The starting design is a 94-residue helical minibinder against a SpoVT-AbrB domain-containing protein from Haloferula.

Target sequence: MSAPTKVYESHYDYKMDPKNRVSVPVAFRPDEEGESIRLQVSKEHQEKVIKVFSDAAFQDKFRQIQEAEIPPANKQRLAGALRMSSKEATISGQGKLTVPKEWAEKIGLKAEGPVILAGRDSYYIICSEDSFSRIVEADLGMDDGGLGVL

Starting design: SEEEEEFKELIRKIAEAEDPDEVMDAFFDYLDKLDDDFLELFWEKWDRDSEELLEYLDENDDLGEKVIIILVLFIKGNISEEELKELLREILEQ

The two are predicted to dock like this:
């Protein structure tokens, strides 16, 4: 089966509005207006972020749990933890995504302040400028292992 | 450190485990003692490619992160129960 895989590239410097909404670049929006997306409060390296997945990509995480070679009760517990850290959302007709206030505060976003949307291949992240800088630094540290293969 | 002692207790419980149920019970007991920060780190490792995790495991000095990486690899089926126990014992010896 050929499933379309959305790839999220580049990063975008935006500003949070007074109602905790952020613009989403056209490249990051679902193909169909009103299509559900999934937000997850999580981390990228050691930085607290909000990850944004297509519904299909998020369902793949549940599939991975179901395919794990662990007892069914533990699968249920992991799936529950994943659901508790996530929520369904949509991007408005004006291309705006509402960030839950408590999650914005948790990841260091300020009302009307700067916010970064950054592609991470199969998902994108919402984070502060400071977190983005540290994520880039950490990415370079991980890529450092490649010098020994040259 | 307090984190170091908590995961050493996790490793001991896993070494004493008779089956995967006991391994996972020890894991969830460990996570229950942590704030949501460590669960978020668990999902961070879950979202990374397995080859990338193995490279990161070799480079990482943070014992808590190493334990989480090893557990993610085990749960996703990248390493066996025996490999899980051996890796955790090696960490305990450091």
């Amino acid at each position: 089966m050929s499933a379309p895989t959305k790839v999220y590239e580049s990063h975008y410097d935006y500003k949070m509005d007074p109602k905790n909404r952020v613009s989403v670049p056209v490249a990051f929006r679902p193909d169909e207006e009103g299509e559900s997306i999934r937000l997850q409060v999580s981390k990228e390296h050691q930085e607290k972020v909000i990850k944004v997945f297509s519904d299909a990509a998020f369902q793949d995480k549940f599939r991975q749990i179901q395919e794990a070679e662990i007892p069914p009760a533990n699968k249920q517990r992991l799936a529950g933890a994943l659901r508790m850290s996530s929520k369904e959302a949509t991007i408005s007709g004006q291309g705006k995504l509402t960030v839950p206030k408590e999650w914005a505060e948790k990841i260091g976003l300020k009302a009307e302040g700067p916010v970064i949307l950054a592609g991470r291949d199969s998902y994108y992240i919402i984070c502060s400028e400071d977190s983005f800088s540290r994520i880039v630094e950490a990415d370079l540290g991980m890529d450092d292992g490649g010098l020994g293969v040259l | 450190s307090e984190e170091e002692e908590e995961f050493k207790e996790l490793i001991r419980k896993i070494a004493e485990a008779e089956d995967p149920d006991e391994v996972m019970d020890a894991f969830f007991d460990y996570l229950d003692k942590l704030d949501d920060d460590f669960l978020e780190l668990f999902w961070e490792k879950w979202d990374r490619d397995s080859e990338e995790l193995l490279e990161y495991l070799d480079e990482n000095d943070d014992l808590g992160e190493k334990v989480i990486i090893i557990l993610v690899l085990f749960i996703k089926g990248n390493i066996s129960e025996e490999e899980l126990k051996e890796l955790l014992r090696e960490i305990l010896e450091q």

All structures and binding changes described here are computed, with none confirmed by measurement. Target residues are always labelled as such, and all others belong to the binder.

Helix 3 supplies most of the interface. Its F42, W43 and W46 cover a hydrophobic patch formed by target I65, L78, A81 and L82, while D36, D37, E40 and D47 pair with target lysines. From helix 2, M24 rests on target I70 and N74, F28 lies against target N74, R77 and L78, and D32 pairs with target R77. Each design is compared with the baseline, the best design up to that point.

## Design 1: E44D+G77N

E44D+G77N may make the binder more potent than the starting design, according to the prediction. The shorter D44 gives up a hydrogen bond to the backbone of target H45 and sits near the like-charged target E44, but gains a salt bridge to target K51. N77 adds a hydrogen bond to the backbone of target E67, where glycine had no lasting contact. Either mutation could be responsible, and both carry forward.

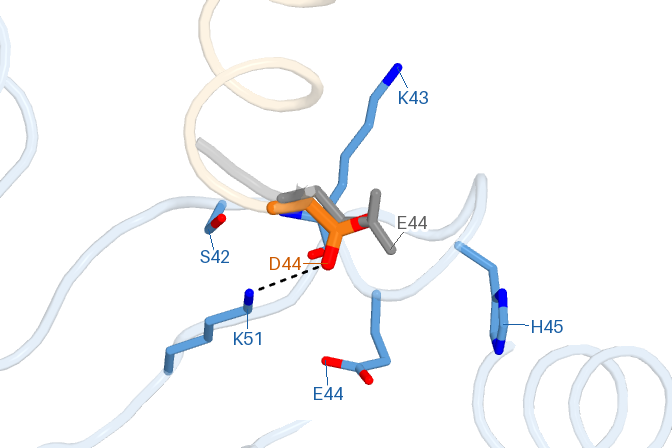
E44D is shown with the old side chain in gray, the new one in orange, and target K43, E44, H45 and K51 in blue. Dashes in these pictures mark polar contacts in a single prediction; a bond that most other predictions lack is treated as absent in the text.

## Design 2: Y56E

The predicted effect of Y56E is neutral for binding. Y56 hydrogen-bonds to target H45, whereas glutamate finds no regular partner, so that bond appears dispensable. The baseline keeps tyrosine.

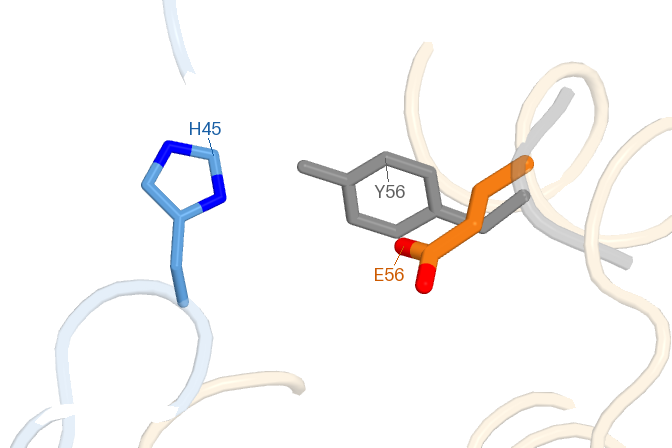
Y56E is shown beside target H45.

## Design 3: R48E

Following R48E, the target is expected to be bound less well than by the baseline. R48, in the loop after helix 3, grazes target E44 and H45, and glutamate loses even that. Replacing a positive charge with a negative one near target E44 is a plausible cost. R48 stays.

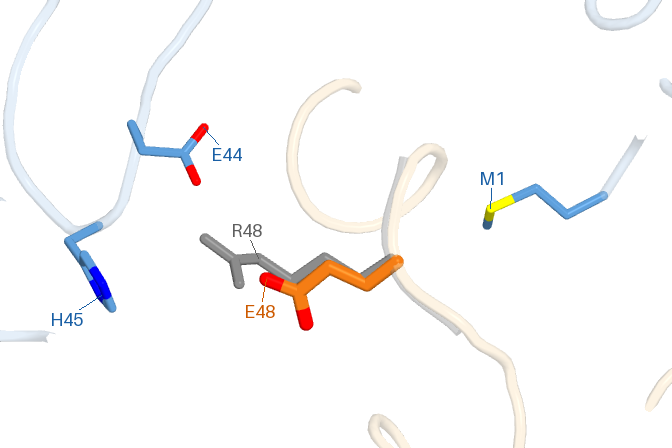
R48E is shown with target M1, E44 and H45.

## Design 4: F28W+L41I+E65A+K76E

The F28W+L41I+E65A+K76E design is judged far worse than the baseline in predicted binding, and is dropped. It has no reliable placement on the target, so its contacts are unknown. Tryptophan may crowd target N74, R77 and L78, and alanine cannot keep the E65 hydrogen bond to target Q46, but no single cause is isolated.

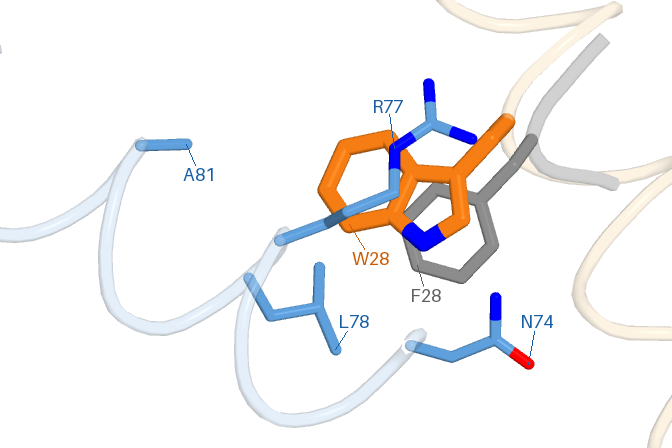
F28W is overlaid on the baseline pose, among target N74, R77, L78 and A81.

## Design 5: M24I+E40R+F42D+K76R

With M24I+E40R+F42D+K76R, the binder is computed to bind far more weakly than the baseline. No dependable complex emerges. E40R reverses a charge paired with target K106, and F42D puts an acid where a ring covered target L78. Either could be damaging, as could reshaping M24 against target I70 and N74. None is kept.

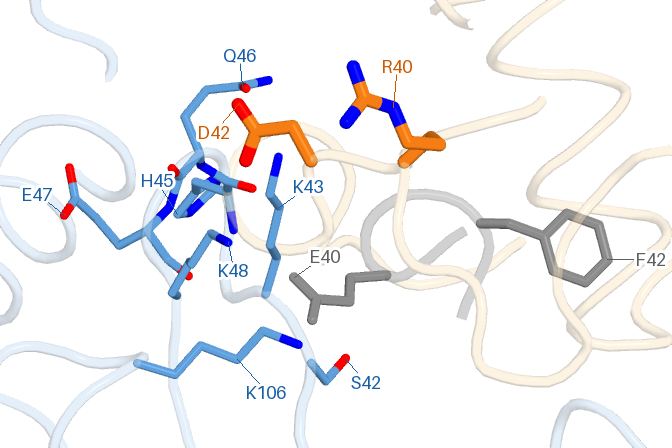
E40R and F42D are overlaid on the baseline pose, with target S42, K43, K48 and K106.

## Design 6: F28V

The F28V design engages the target less strongly than the baseline in the prediction. Phenylalanine spans target N74, R77 and L78, while valine reaches only target N74. The short, branched side chain probably leaves too much of this helix uncovered, and it is not adopted.

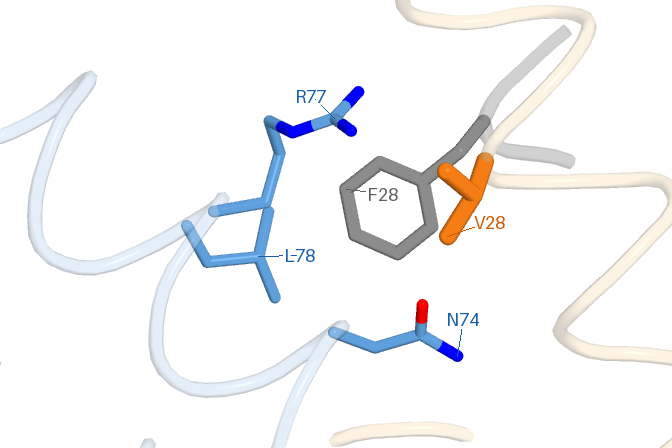
F28V is shown against target N74, R77 and L78.

## Design 7: F28R+D47W+Y56F+I75F

Modelling suggests that F28R+D47W+Y56F+I75F may leave the binder far less potent than the baseline. Its position on the target is uncertain, so explanations are tentative. D47W removes the charge that pairs with target K51 and K61, F28R brings a positive charge toward target R77, and I75F adds bulk beside target L78. The baseline stands.

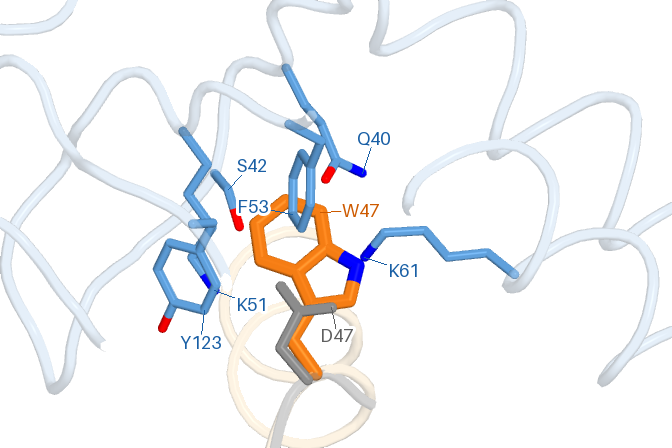
D47W is superimposed on the baseline pose, near target K51, F53 and K61.

## Design 8: I11A+D25N+E40W+E55R

The computed effect of I11A+D25N+E40W+E55R is favorable for binding. W40 gives up the salt bridge to target K106 but still lies against it and target V41, S42 and K43, and now also reaches target K48. A broad indole ring can cover the aliphatic stems of lysines, which may explain the gain.

N25 brushes target N74, while positions 11 and 55 remain off the interface. Elsewhere, D37 pairs with target K43 and D44 hydrogen-bonds to the backbone of target H45. The contributions cannot be separated, and all four mutations enter the baseline.

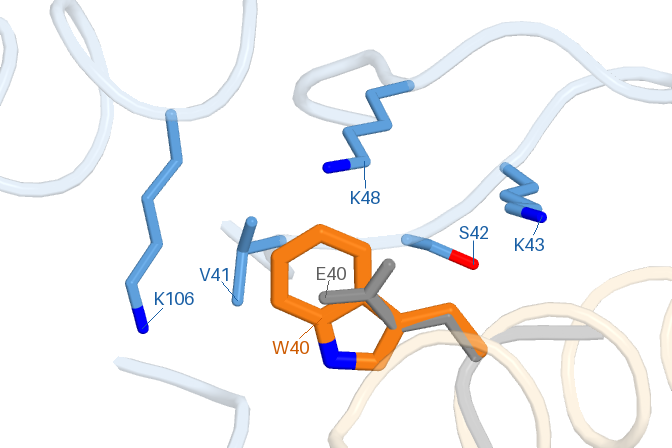
E40W is shown with target V41, S42, K43, K48 and K106.

## Design 9: W46M+D47M

After W46M+D47M, the target is predicted to be bound far worse than by the baseline, with no trustworthy pose. W46 normally covers target Q64, I65 and L78 and hydrogen-bonds to that glutamine, while D47 pairs with target K51 and K61. Methionine offers neither the ring and its donor nor the charge, so one or both losses probably matter. The pair is discarded.

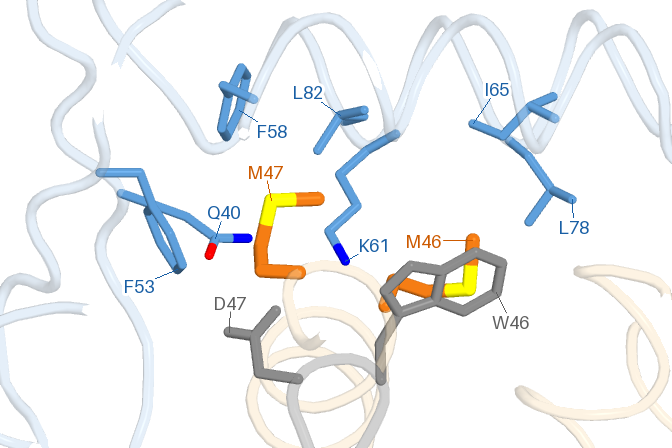
W46M and D47M are shown with target F53, K61, I65 and L78.

## Design 10: F28L

Set against the baseline, F28L is judged worse in modelled binding. L28 still touches target N74 and R77 and adds a backbone hydrogen bond to the arginine, but no longer reaches target L78. Valine loses that contact too, suggesting that it is useful. The baseline is unchanged.

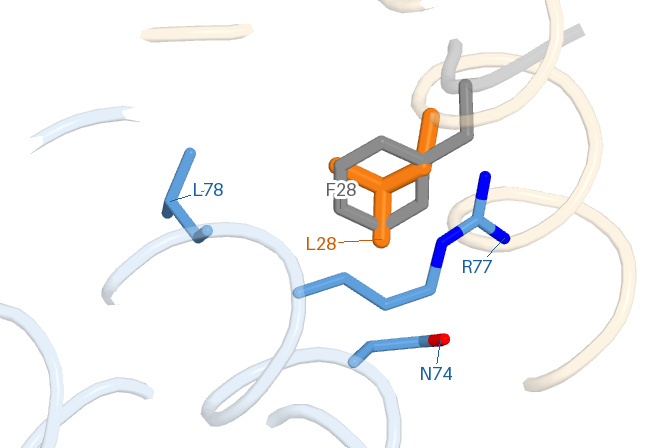
F28L is shown beside target N74, R77 and L78.

## Design 11: P20A

With P20A, the binder is expected to bind about as strongly as the baseline. Proline and alanine both rest on target I70 from helix 2, so either small nonpolar side chain seems adequate. P20 remains.

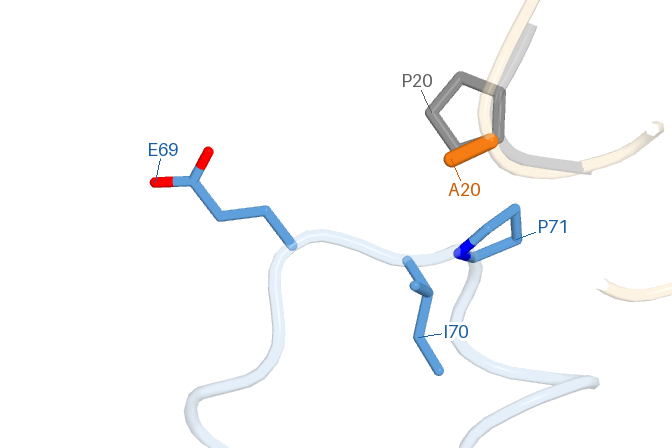
P20A is shown with target E69, I70 and P71.

## Design 12: D21E+F27A+L41F+E59K

The D21E+F27A+L41F+E59K design is predicted to engage the target far less strongly than the baseline. It cannot be placed reliably and is dropped. In the baseline, D21 meets target P71, L41 meets target K43, and F27 only skims target L78. Removing the F27 ring might disturb the binder's own packing, or F41 might crowd the interface, but the contacts do not settle this.

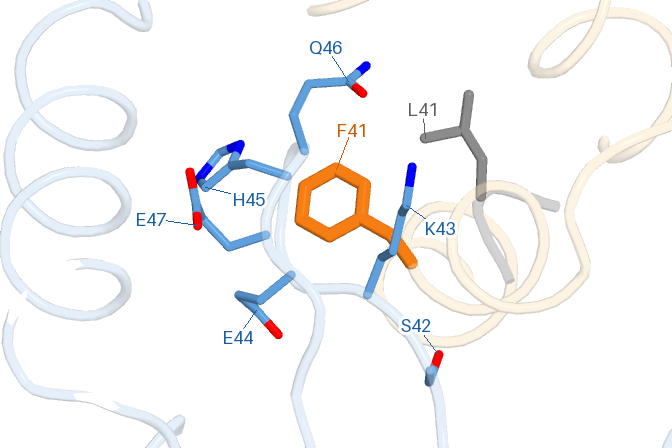
L41F is overlaid on the baseline pose, beside target K43, H45 and Q46.

## Design 13: L41S

L41S may leave the binder about as potent as the baseline, by prediction. Serine replaces leucine's packing against target K43 with a hydrogen bond to it. Lysine has both a nonpolar stem and a polar tip, which may make this an even trade. L41 is retained.

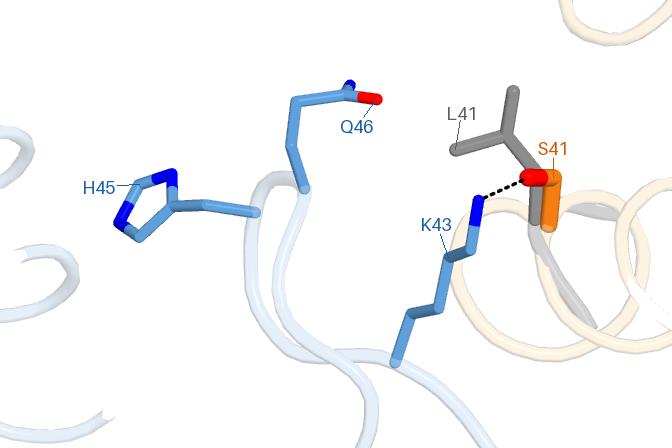
L41S is shown with target K43, H45 and Q46.

## Design 14: D21S+F28L+E65G+K76Y

The modelled effect of D21S+F28L+E65G+K76Y is strongly unfavorable for binding, and no convincing pose results. F28L alone already forfeits contact with target L78. Glycine also removes the side chain that hydrogen-bonds to target Q46 and may loosen helix 5. Changes beside target P71 and Q64 further obscure the cause, and the set is rejected.

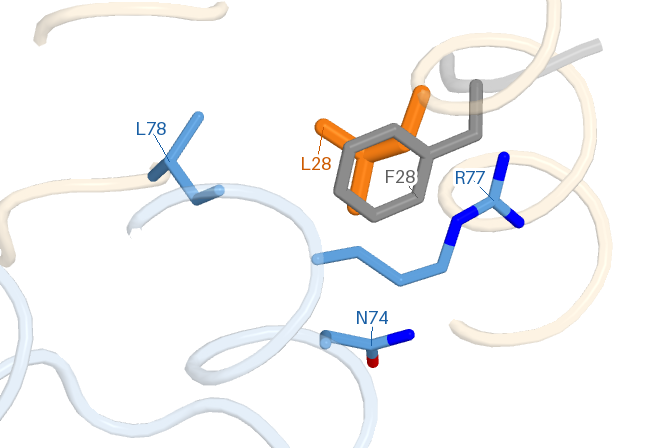
F28L is superimposed on the baseline pose, with target N74, R77 and L78.

## Design 15: E81L

Following E81L, the target is expected to be bound better than by the baseline. Neither side chain at this helix 6 position keeps contact with the target, and E52 loses its contact with target M142. The contacts do not explain the gain. L81 carries forward.

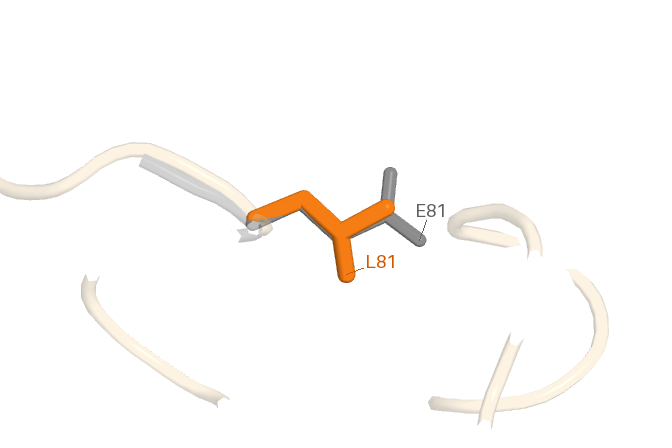
E81L is shown with no target residue close enough to draw.

## Design 16: E6K

The E6K design is judged about equivalent to the baseline in computed binding. This helix 1 position stays clear of the target with either charge, which probably explains the tolerance. E6 stays.

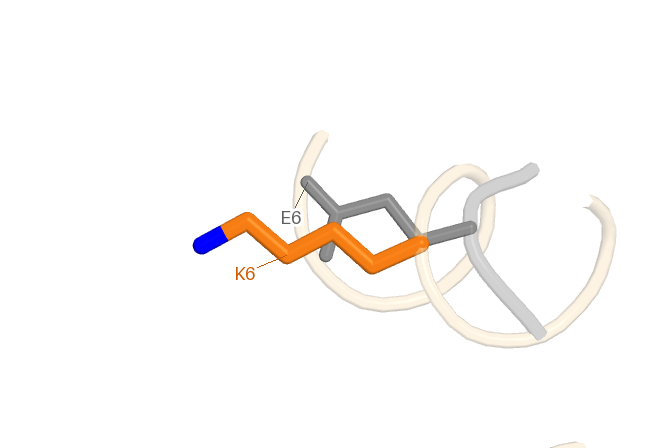
E6K is shown without target residues, as none lies nearby.

## Design 17: D37S

With D37S, the binder is predicted to bind about as strongly as the baseline. A salt bridge to target K43 becomes a hydrogen bond, suggesting that a neutral polar partner is enough here. The baseline keeps D37.

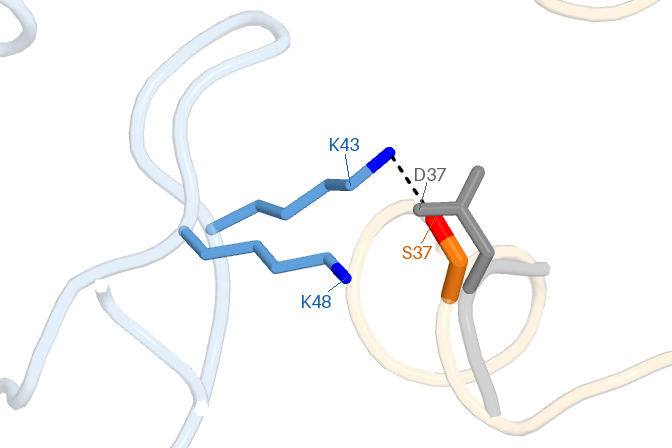
D37S is shown beside target K43 and K48.

## Design 18: E16N+D21A+F28L+E65V

The E16N+D21A+F28L+E65V design engages the target more strongly than the baseline in the prediction, and all four mutations are kept. A21 still rests on target P71 but loses aspartate's hydrogen bond to target N74, which now bonds to N25. L28 again exchanges contact with target L78 for a backbone hydrogen bond to target R77, and D29 gains a salt bridge to that arginine. V65 only grazes target Q46, where glutamate made a hydrogen bond, and position 16 remains off the interface.

Since F28L alone is unfavorable in design 10, its context appears to matter. The new polar contacts along helix 2 may compensate, though no single mutation can take the credit.

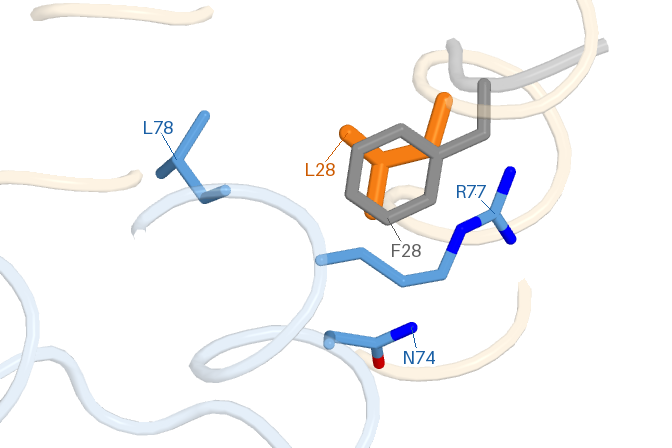
F28L is shown against target N74, R77 and L78.

## The resulting design

Design 18 is the best overall, with a confidently modelled interface and far better predicted binding than the start. It carries I11A+E16N+D21A+D25N+F28L+E40W+E44D+E55R+E65V+G77N+E81L.

Final sequence: SEEEEEFKELARKIANAEDPAEVMNAFLDYLDKLDDDFLWLFWDKWDRDSEELLRYLDENDDLGVKVIIILVLFIKNNISLEELKELLREILEQ

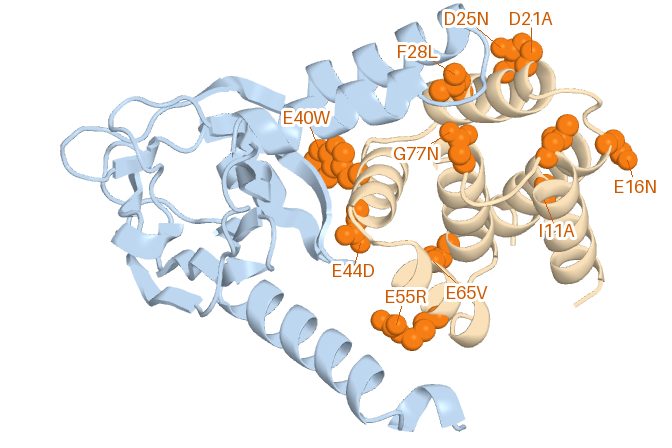
The whole final complex shows the target in pale blue and the binder in pale orange, with side chains that differ from the start as orange spheres.

## What this target wants

The predictions favor a helix 3 that combines aromatic and acidic side chains. F42, W43 and W46 cover the hydrophobic patch around target L78, while D44 pairs with target K51 and D47 with target K51 and K61. W40 among the target's lysines and N77 at the backbone of target E67 both belong to favorable combinations. Positions 37 and 41 each tolerate a serine that hydrogen-bonds to target K43.

On helix 2, the predictions favor small nonpolar residues at 20 and 21 against target I70 and P71, a hydrogen-bond partner for target N74, and acids at 29 and 32 for target R77. Position 28 favors phenylalanine over valine or leucine in single mutations, with leucine succeeding only alongside other changes.

They argue against an acid at 48 and against shrinking F28 on its own. Less certainly, because the evidence comes from combined mutations, they also disfavor charging the hydrophobic positions 28 and 42, or giving up the ring at 46 and the acid at 47.